Engineer: The target is a bacterial transposase, possibly just one domain of it: MDENDKPLVWLHGEIKTPPFSLEARIEAGVLLRRLQQGENLGLPHSRPMPSIETHCHELRIRDADKNWRIIYRIDDDAILILEVFNKTTRTTPSSVIDNSKKRLSKYDQDAQD

The starting design is a 78-residue minibinder: VPKPSKGGEKTAAERLERARKPLRYLTKVFEEAKAEGDAERMLFVQMNLAKYAEVVRAEELAELAEEWAEEVVEVALQ

Computed backbone of the complex, before any changes:
Amino acid sequence: MDENDKPLVWLHGEIKTPPFSLEARIEAGVLLRRLQQGENLGLPHSRPMPSIETHCHELRIRDADKNWRIIYRIDDDAILILEVFNKTTRTTPSSVIDNSKKRLSKYDQDAQD
Amino acid sequence: VPKPSKGGEKTAAERLERARKPLRYLTKVFEEAKAEGDAERMLFVQMNLAKYAEVVRAEELAELAEEWAEEVVEVALQ
Repeated sequence: MDENDKPLVWLHGEIKTPPFSLEARIEAGVLLRRLQQGENLGLPHSRPMPSIETHCHELRIRDADKNWRIIYRIDDDAILILEVFNKTTRTTPSSVIDNSKKRLSKYDQDAQD
Repeated sequence: VPKPSKGGEKTAAERLERARKPLRYLTKVFEEAKAEGDAERMLFVQMNLAKYAEVVRAEELAELAEEWAEEVVEVALQ
């Protein structure tokens, strides 16, 4: 771990086995490590989520019976984790979008002086 | 002794300044959880600080994470 890597700040969510398979948890860790190192991730691993906010994205991790999504925002000084969920529908649930916005609003307020 | 890469080295002061905003957030939510007596929420936040301190290699944050761990136990044992 390089001292210049961005830390993770967990506003919500966790990555545990179960329900993640061991392989999916390892993949999530690898992708998060790449984000922490400053790498831009694109499809198929990550896509923008502007419906939440400009710098928000989702990681996409296939698991045997689940499709994991990890909603995150890239800040200058951290990677904020907003939500971890199993996507079972074609579109992102409005509750995920609304909760992510709420968590970001609180973070932005609390992180200020 | 880890060797810094060119262009990537940071001083302890720079690492702490970079942590300023996340630390303010974590501190506020930790104190909110403590005020509510919510030891599980306190632990969630304490573990985040502990992992955070590892990544940024900030001894002061690691010491704070240890202090928070003691507070979690105190609340949990009430």

How does it sit?

Analyst: Every structure and binding effect described here is computed rather than measured. The binder's first helix lies across target Val9, Leu11 and the helix bearing Tyr107 and Asp110. Its second helix follows the target from Asp5 to His12, a stretch that includes a short strand.

Engineer: Each round compares a swap in the binder with the incumbent, the best design so far. What does K21T do?

Analyst: Binder Lys21, in the first helix, only grazes target Asp77, Tyr107 and Ala111. The calculation disfavors the swap. Threonine rests against target Ala111, whose backbone gains a hydrogen bond from binder Arg24, while binder Tyr52 leaves target Val9. These mixed changes offer no clear explanation.

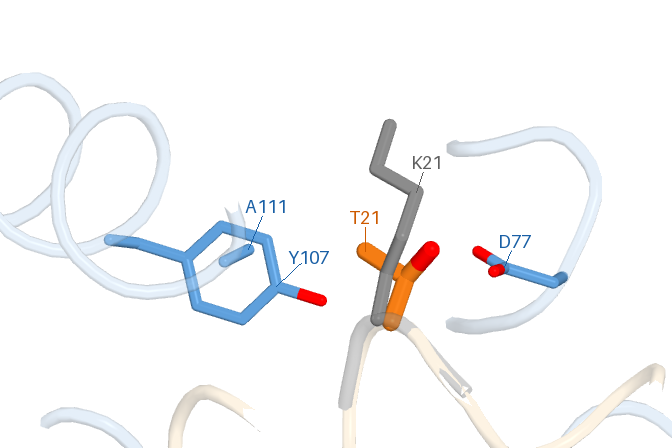
K21T beside target Asp77, Tyr107 and Ala111, with the old side chain gray, the new one orange and target residues blue. The close-ups each come from a single predicted structure, whose polar contacts are dashed; the description keeps to bonds found in a majority of the models.

Engineer: And G8D?

Analyst: Gly8, in a binder loop, brushes target Glu3. The result is about even. Aspartate finds no lasting partner, so its charge probably matters little here.

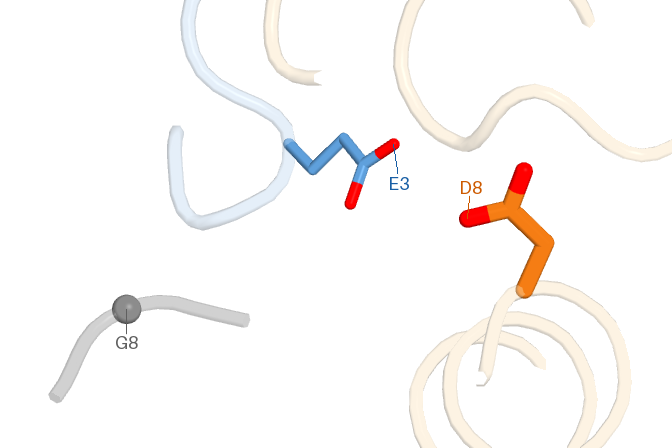
G8D near target Glu3, with the old binder laid onto the new pose.

Engineer: What about Y25S?

Analyst: Tyr25 reaches from the binder's first helix to target Val9, Leu11, Tyr107 and Asp110. Serine is strongly disfavored, and the binder can no longer be placed reliably. A small polar side chain presumably cannot cover this largely hydrophobic patch.

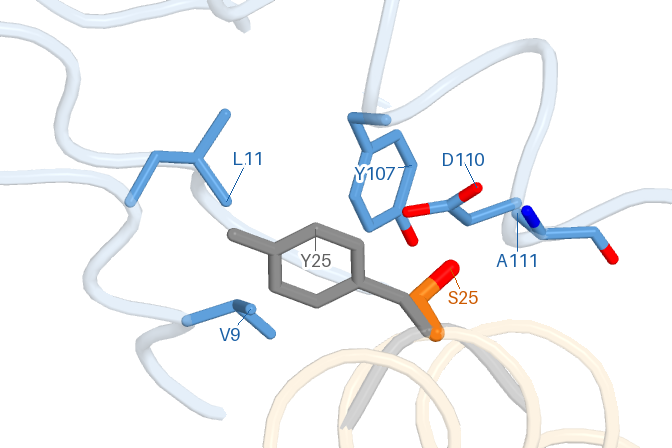
Y25S laid onto the earlier pose, among target Val9, Leu11, Tyr107 and Asp110.

Engineer: How does E9M fare?

Analyst: Binder Glu9 is a loop residue in marginal contact with target Glu3. The calculation has no real preference. Methionine settles against nothing on the target, and binder Asn48 loses its hydrogen bond to the backbone of target Leu8, apparently at little cost.

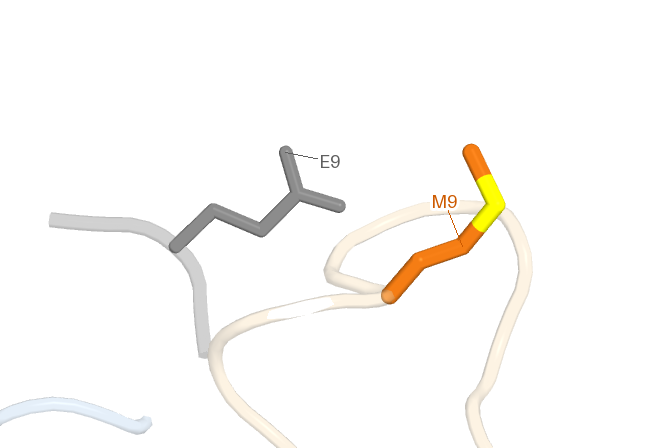
E9M, with no target residue close enough to be drawn.

Engineer: What happens with K21P?

Analyst: Again the swap replaces the lysine that skims target Asp77, Tyr107 and Ala111. It is favored, and the K21P design becomes the incumbent. Proline leans on target Ala111, and binder Arg24 hydrogen-bonds to that residue's backbone. Threonine makes those contacts too, so the difference may lie in how proline's ring restricts the local backbone.

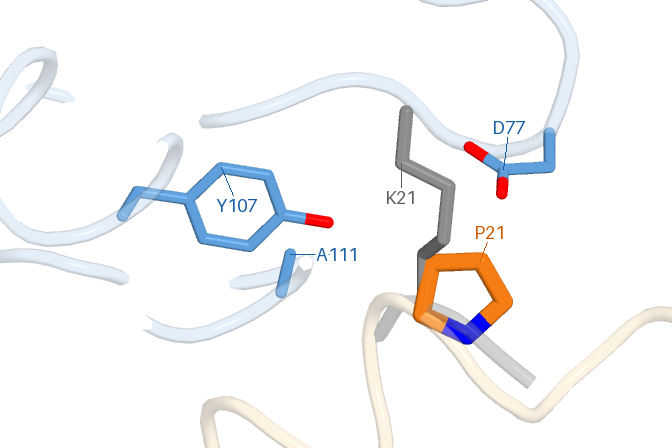
K21P beside target Asp77, Tyr107 and Ala111.

Engineer: With that carried forward, what about V55N?

Analyst: Val55, in the binder's second helix, lies against target Asp5 and Pro7. This round is effectively a tie. Asparagine keeps target Pro7 and hydrogen-bonds to target Gln36, while binder Asn48 slips off target Val9. Gains and losses may cancel, and valine stays.

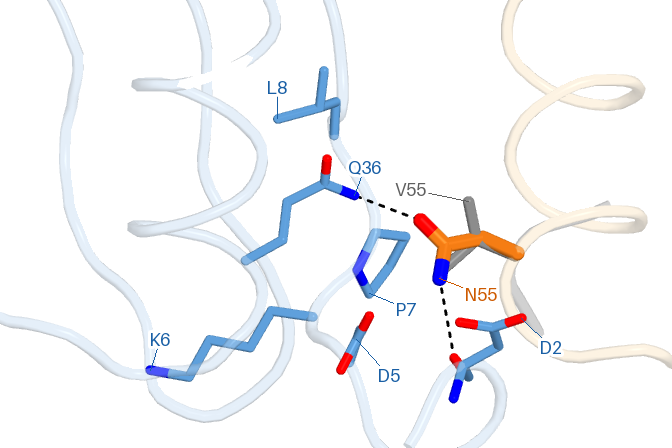
V55N with target Asp5, Pro7 and Gln36.

Engineer: And Y25M?

Analyst: The binder's tyrosine spans target Val9, Leu11, Tyr107 and Asp110. The calculation heavily disfavors methionine and yields no trustworthy placement. Hydrophobicity alone seems insufficient, perhaps because a flexible chain cannot stand in for a broad, rigid ring.

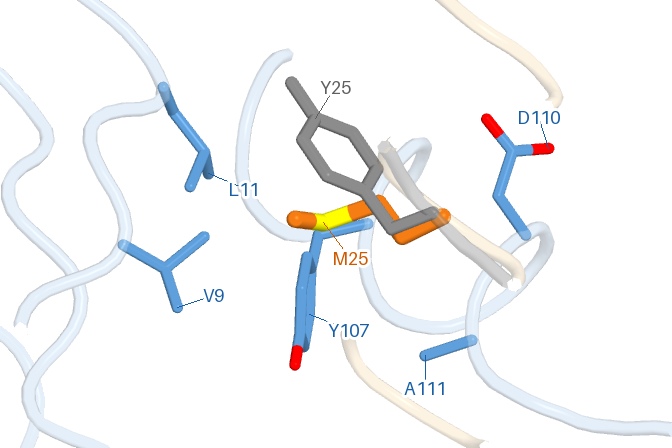
Y25M laid onto the earlier pose, among target Val9, Leu11, Tyr107 and Asp110.

Engineer: What does K28H do?

Analyst: Lys28, in the binder's first helix, rests on target Asp110. The swap is neither favored nor disfavored, so lysine remains. Histidine preserves that contact, which may be enough, and binder Arg24 picks up target Gln112.

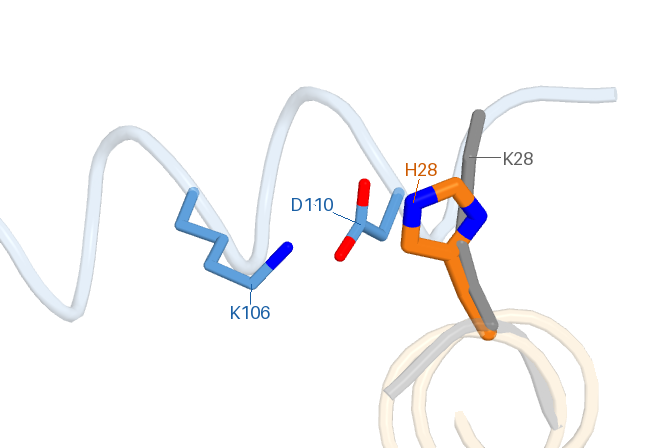
K28H near target Lys106 and Asp110.

Engineer: How about N48F?

Analyst: From the binder's second helix, Asn48 touches target Val9 and Trp10 and hydrogen-bonds to the Trp10 backbone. Phenylalanine is disfavored by a wide margin, leaving the binder's position uncertain. It cannot hydrogen-bond to the strand's backbone, and its bulk may also crowd the site.

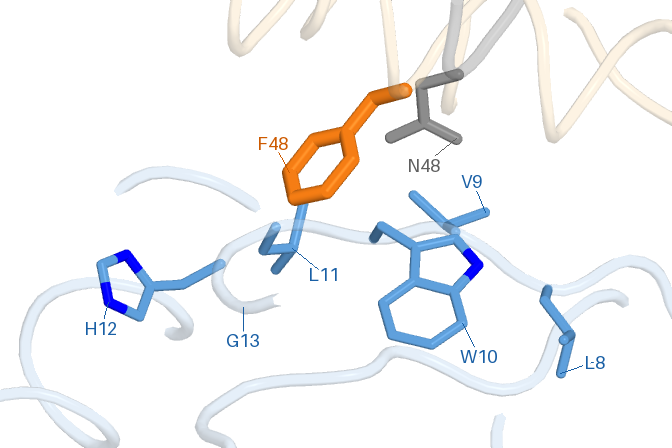
N48F along target Leu8 through Gly13.

Engineer: And R24H?

Analyst: Binder Arg24, in the first helix, contacts target Ala111 and Asp113, hydrogen-bonding to the Ala111 backbone. The two designs come out level, and arginine stays. Histidine touches the same residues and bonds to the backbone of target Asp113 instead, plausibly a fair exchange.

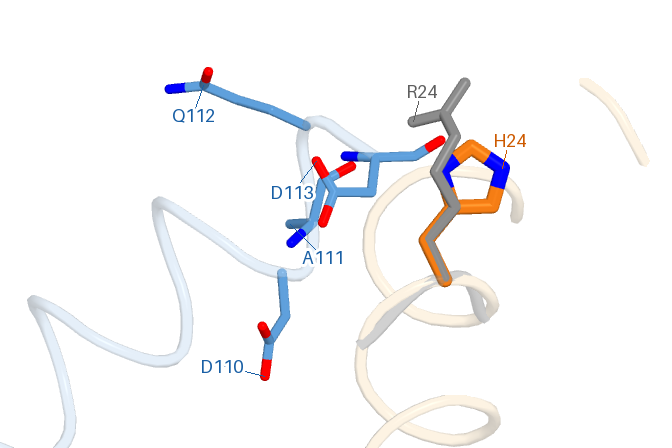
R24H beside target Ala111, Gln112 and Asp113.

Engineer: What comes of Y25V?

Analyst: This replaces the ring lying on target Val9, Leu11, Tyr107 and Asp110. It is sharply disfavored. Valine touches target Tyr107, Asp110 and Ala111 but misses Val9 and Leu11. Binder Pro21 also loses target Ala111, and binder Asn48 loses target Val9. Valine appears too short to bridge the target's helix and strand.

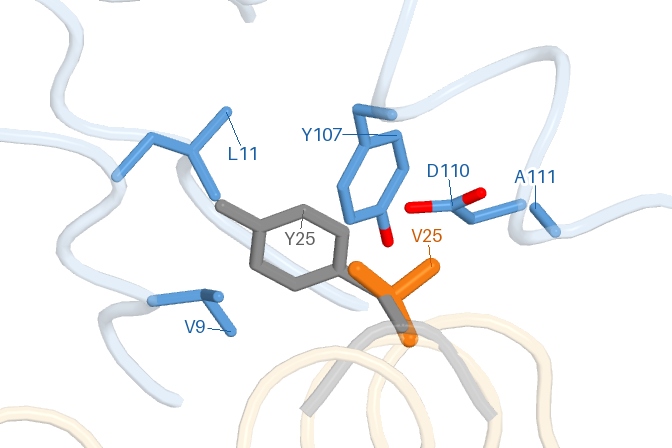
Y25V among target Val9, Leu11, Tyr107, Asp110 and Ala111.

Engineer: And Y25A, at the same position between that helix and strand?

Analyst: Alanine is also strongly disfavored, with no dependable pose. A lone methyl group probably leaves most of the tyrosine's space empty.

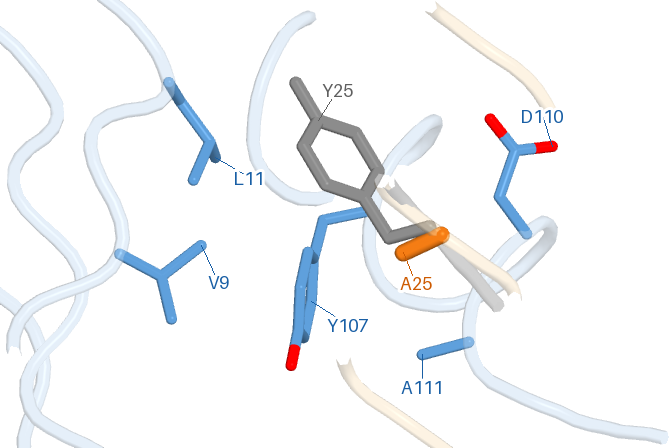
Y25A laid onto the earlier pose, among target Val9, Leu11, Tyr107 and Asp110.

Engineer: What about P22W?

Analyst: Pro22, in the binder's first helix, sits against target Val9 and Asp77. The calculation disfavors tryptophan. It adds target Pro7 and Ala78, and some contacts form elsewhere, but binder Arg24, Tyr52 and Val55 lose their packing against target Ala111, Val9 and Asp5, respectively. The large ring may nudge the rest of the interface out of place.

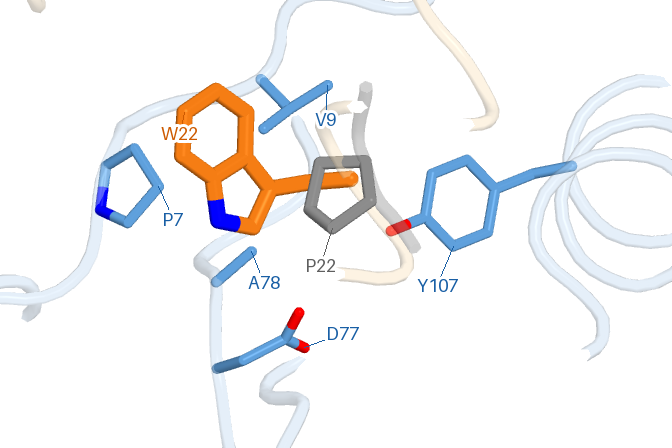
P22W with target Pro7, Val9, Asp77 and Ala78.

Engineer: How does K51H fare?

Analyst: Lys51, in the binder's second helix, has no consistent partner on the target. Histidine is favored and joins K21P in the incumbent. It nestles against target Pro7 and Leu8 and hydrogen-bonds to the Leu8 backbone, suggesting that a compact polar ring suits this strand. Binder Arg24 gains target Gln112 and binder Arg57 bonds to the backbone of target Met1, although binder Pro21, Pro22 and Asn48 each shed some packing.

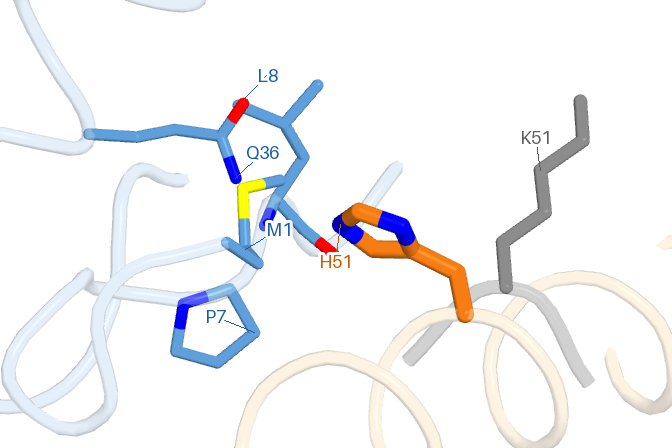
K51H near target Pro7, Leu8 and Gln36.

Engineer: From there, what does R57G do?

Analyst: Arg57, in a binder loop, makes that hydrogen bond to target Met1. The calculation is essentially indifferent, and arginine is kept. Glycine holds no stable contact, so the bond to the target's terminus probably contributes little.

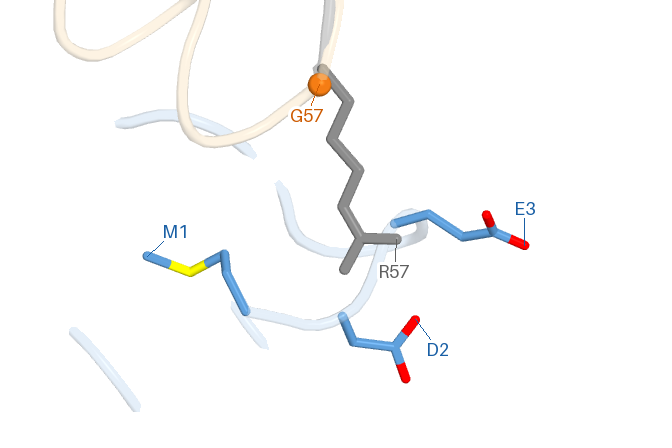
R57G near target Met1, Asp2 and Glu3.

Engineer: And H51F?

Analyst: Binder His51 lies on target Pro7 and Leu8, bonded to the latter's backbone. Phenylalanine is disfavored. It fails to engage the target, though binder Pro22 and Asn48 regain target Val9 and binder Lys10 hydrogen-bonds to target Asn4. Since neither lysine nor phenylalanine settles here, the site likely needs ring shape and hydrogen bonding together.

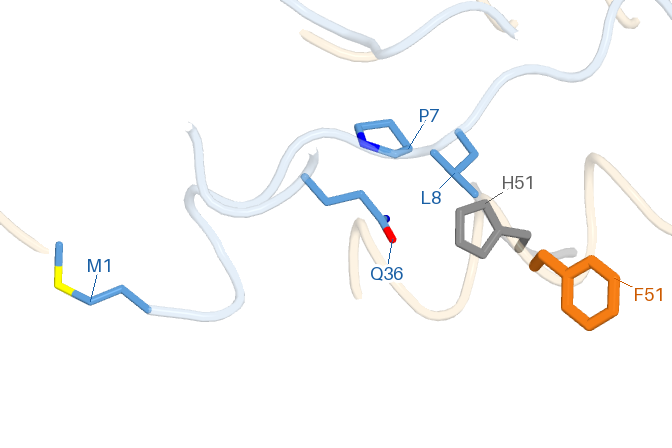
H51F near target Pro7, Leu8 and Gln36.

Engineer: Which design ranks highest overall?

Analyst: The one carrying K21P and K51H, which is strongly favored over the start and has a confidently predicted interface: VPKPSKGGEKTAAERLERARPPLRYLTKVFEEAKAEGDAERMLFVQMNLAHYAEVVRAEELAELAEEWAEEVVEVALQ

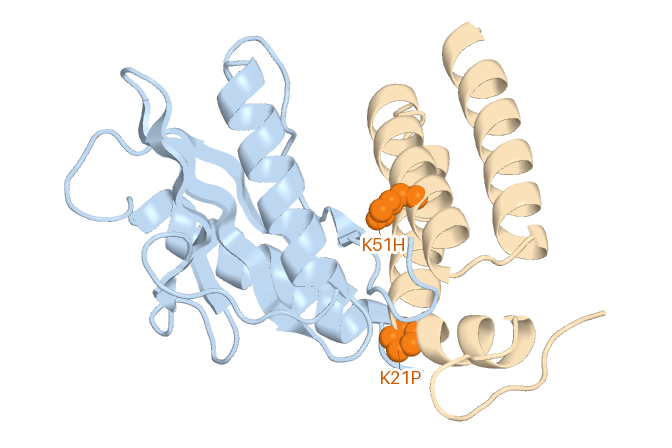
The final complex, with the target pale blue, the binder pale orange and the K21P and K51H side chains as orange spheres.

Engineer: So what does this target want from a binder?

Analyst: The predictions favor tyrosine at binder position 25, bridging target Val9 and Leu11 to the Tyr107 helix. Along the target's strand, they favor side chains that both pack and hydrogen-bond to backbone: binder Asn48 at target Trp10, and binder His51 at target Leu8. Proline is preferred at binder position 21, for reasons the contacts leave open. Binder Glu32, Phe44 and Tyr52 also meet the target but are untested, while positions 8, 9, 24, 28, 55 and 57 each tolerate the swap tried.

For predicted binding, avoid small or flexible replacements for binder Tyr25, phenylalanine at 48 or 51, tryptophan at 22 and threonine at 21.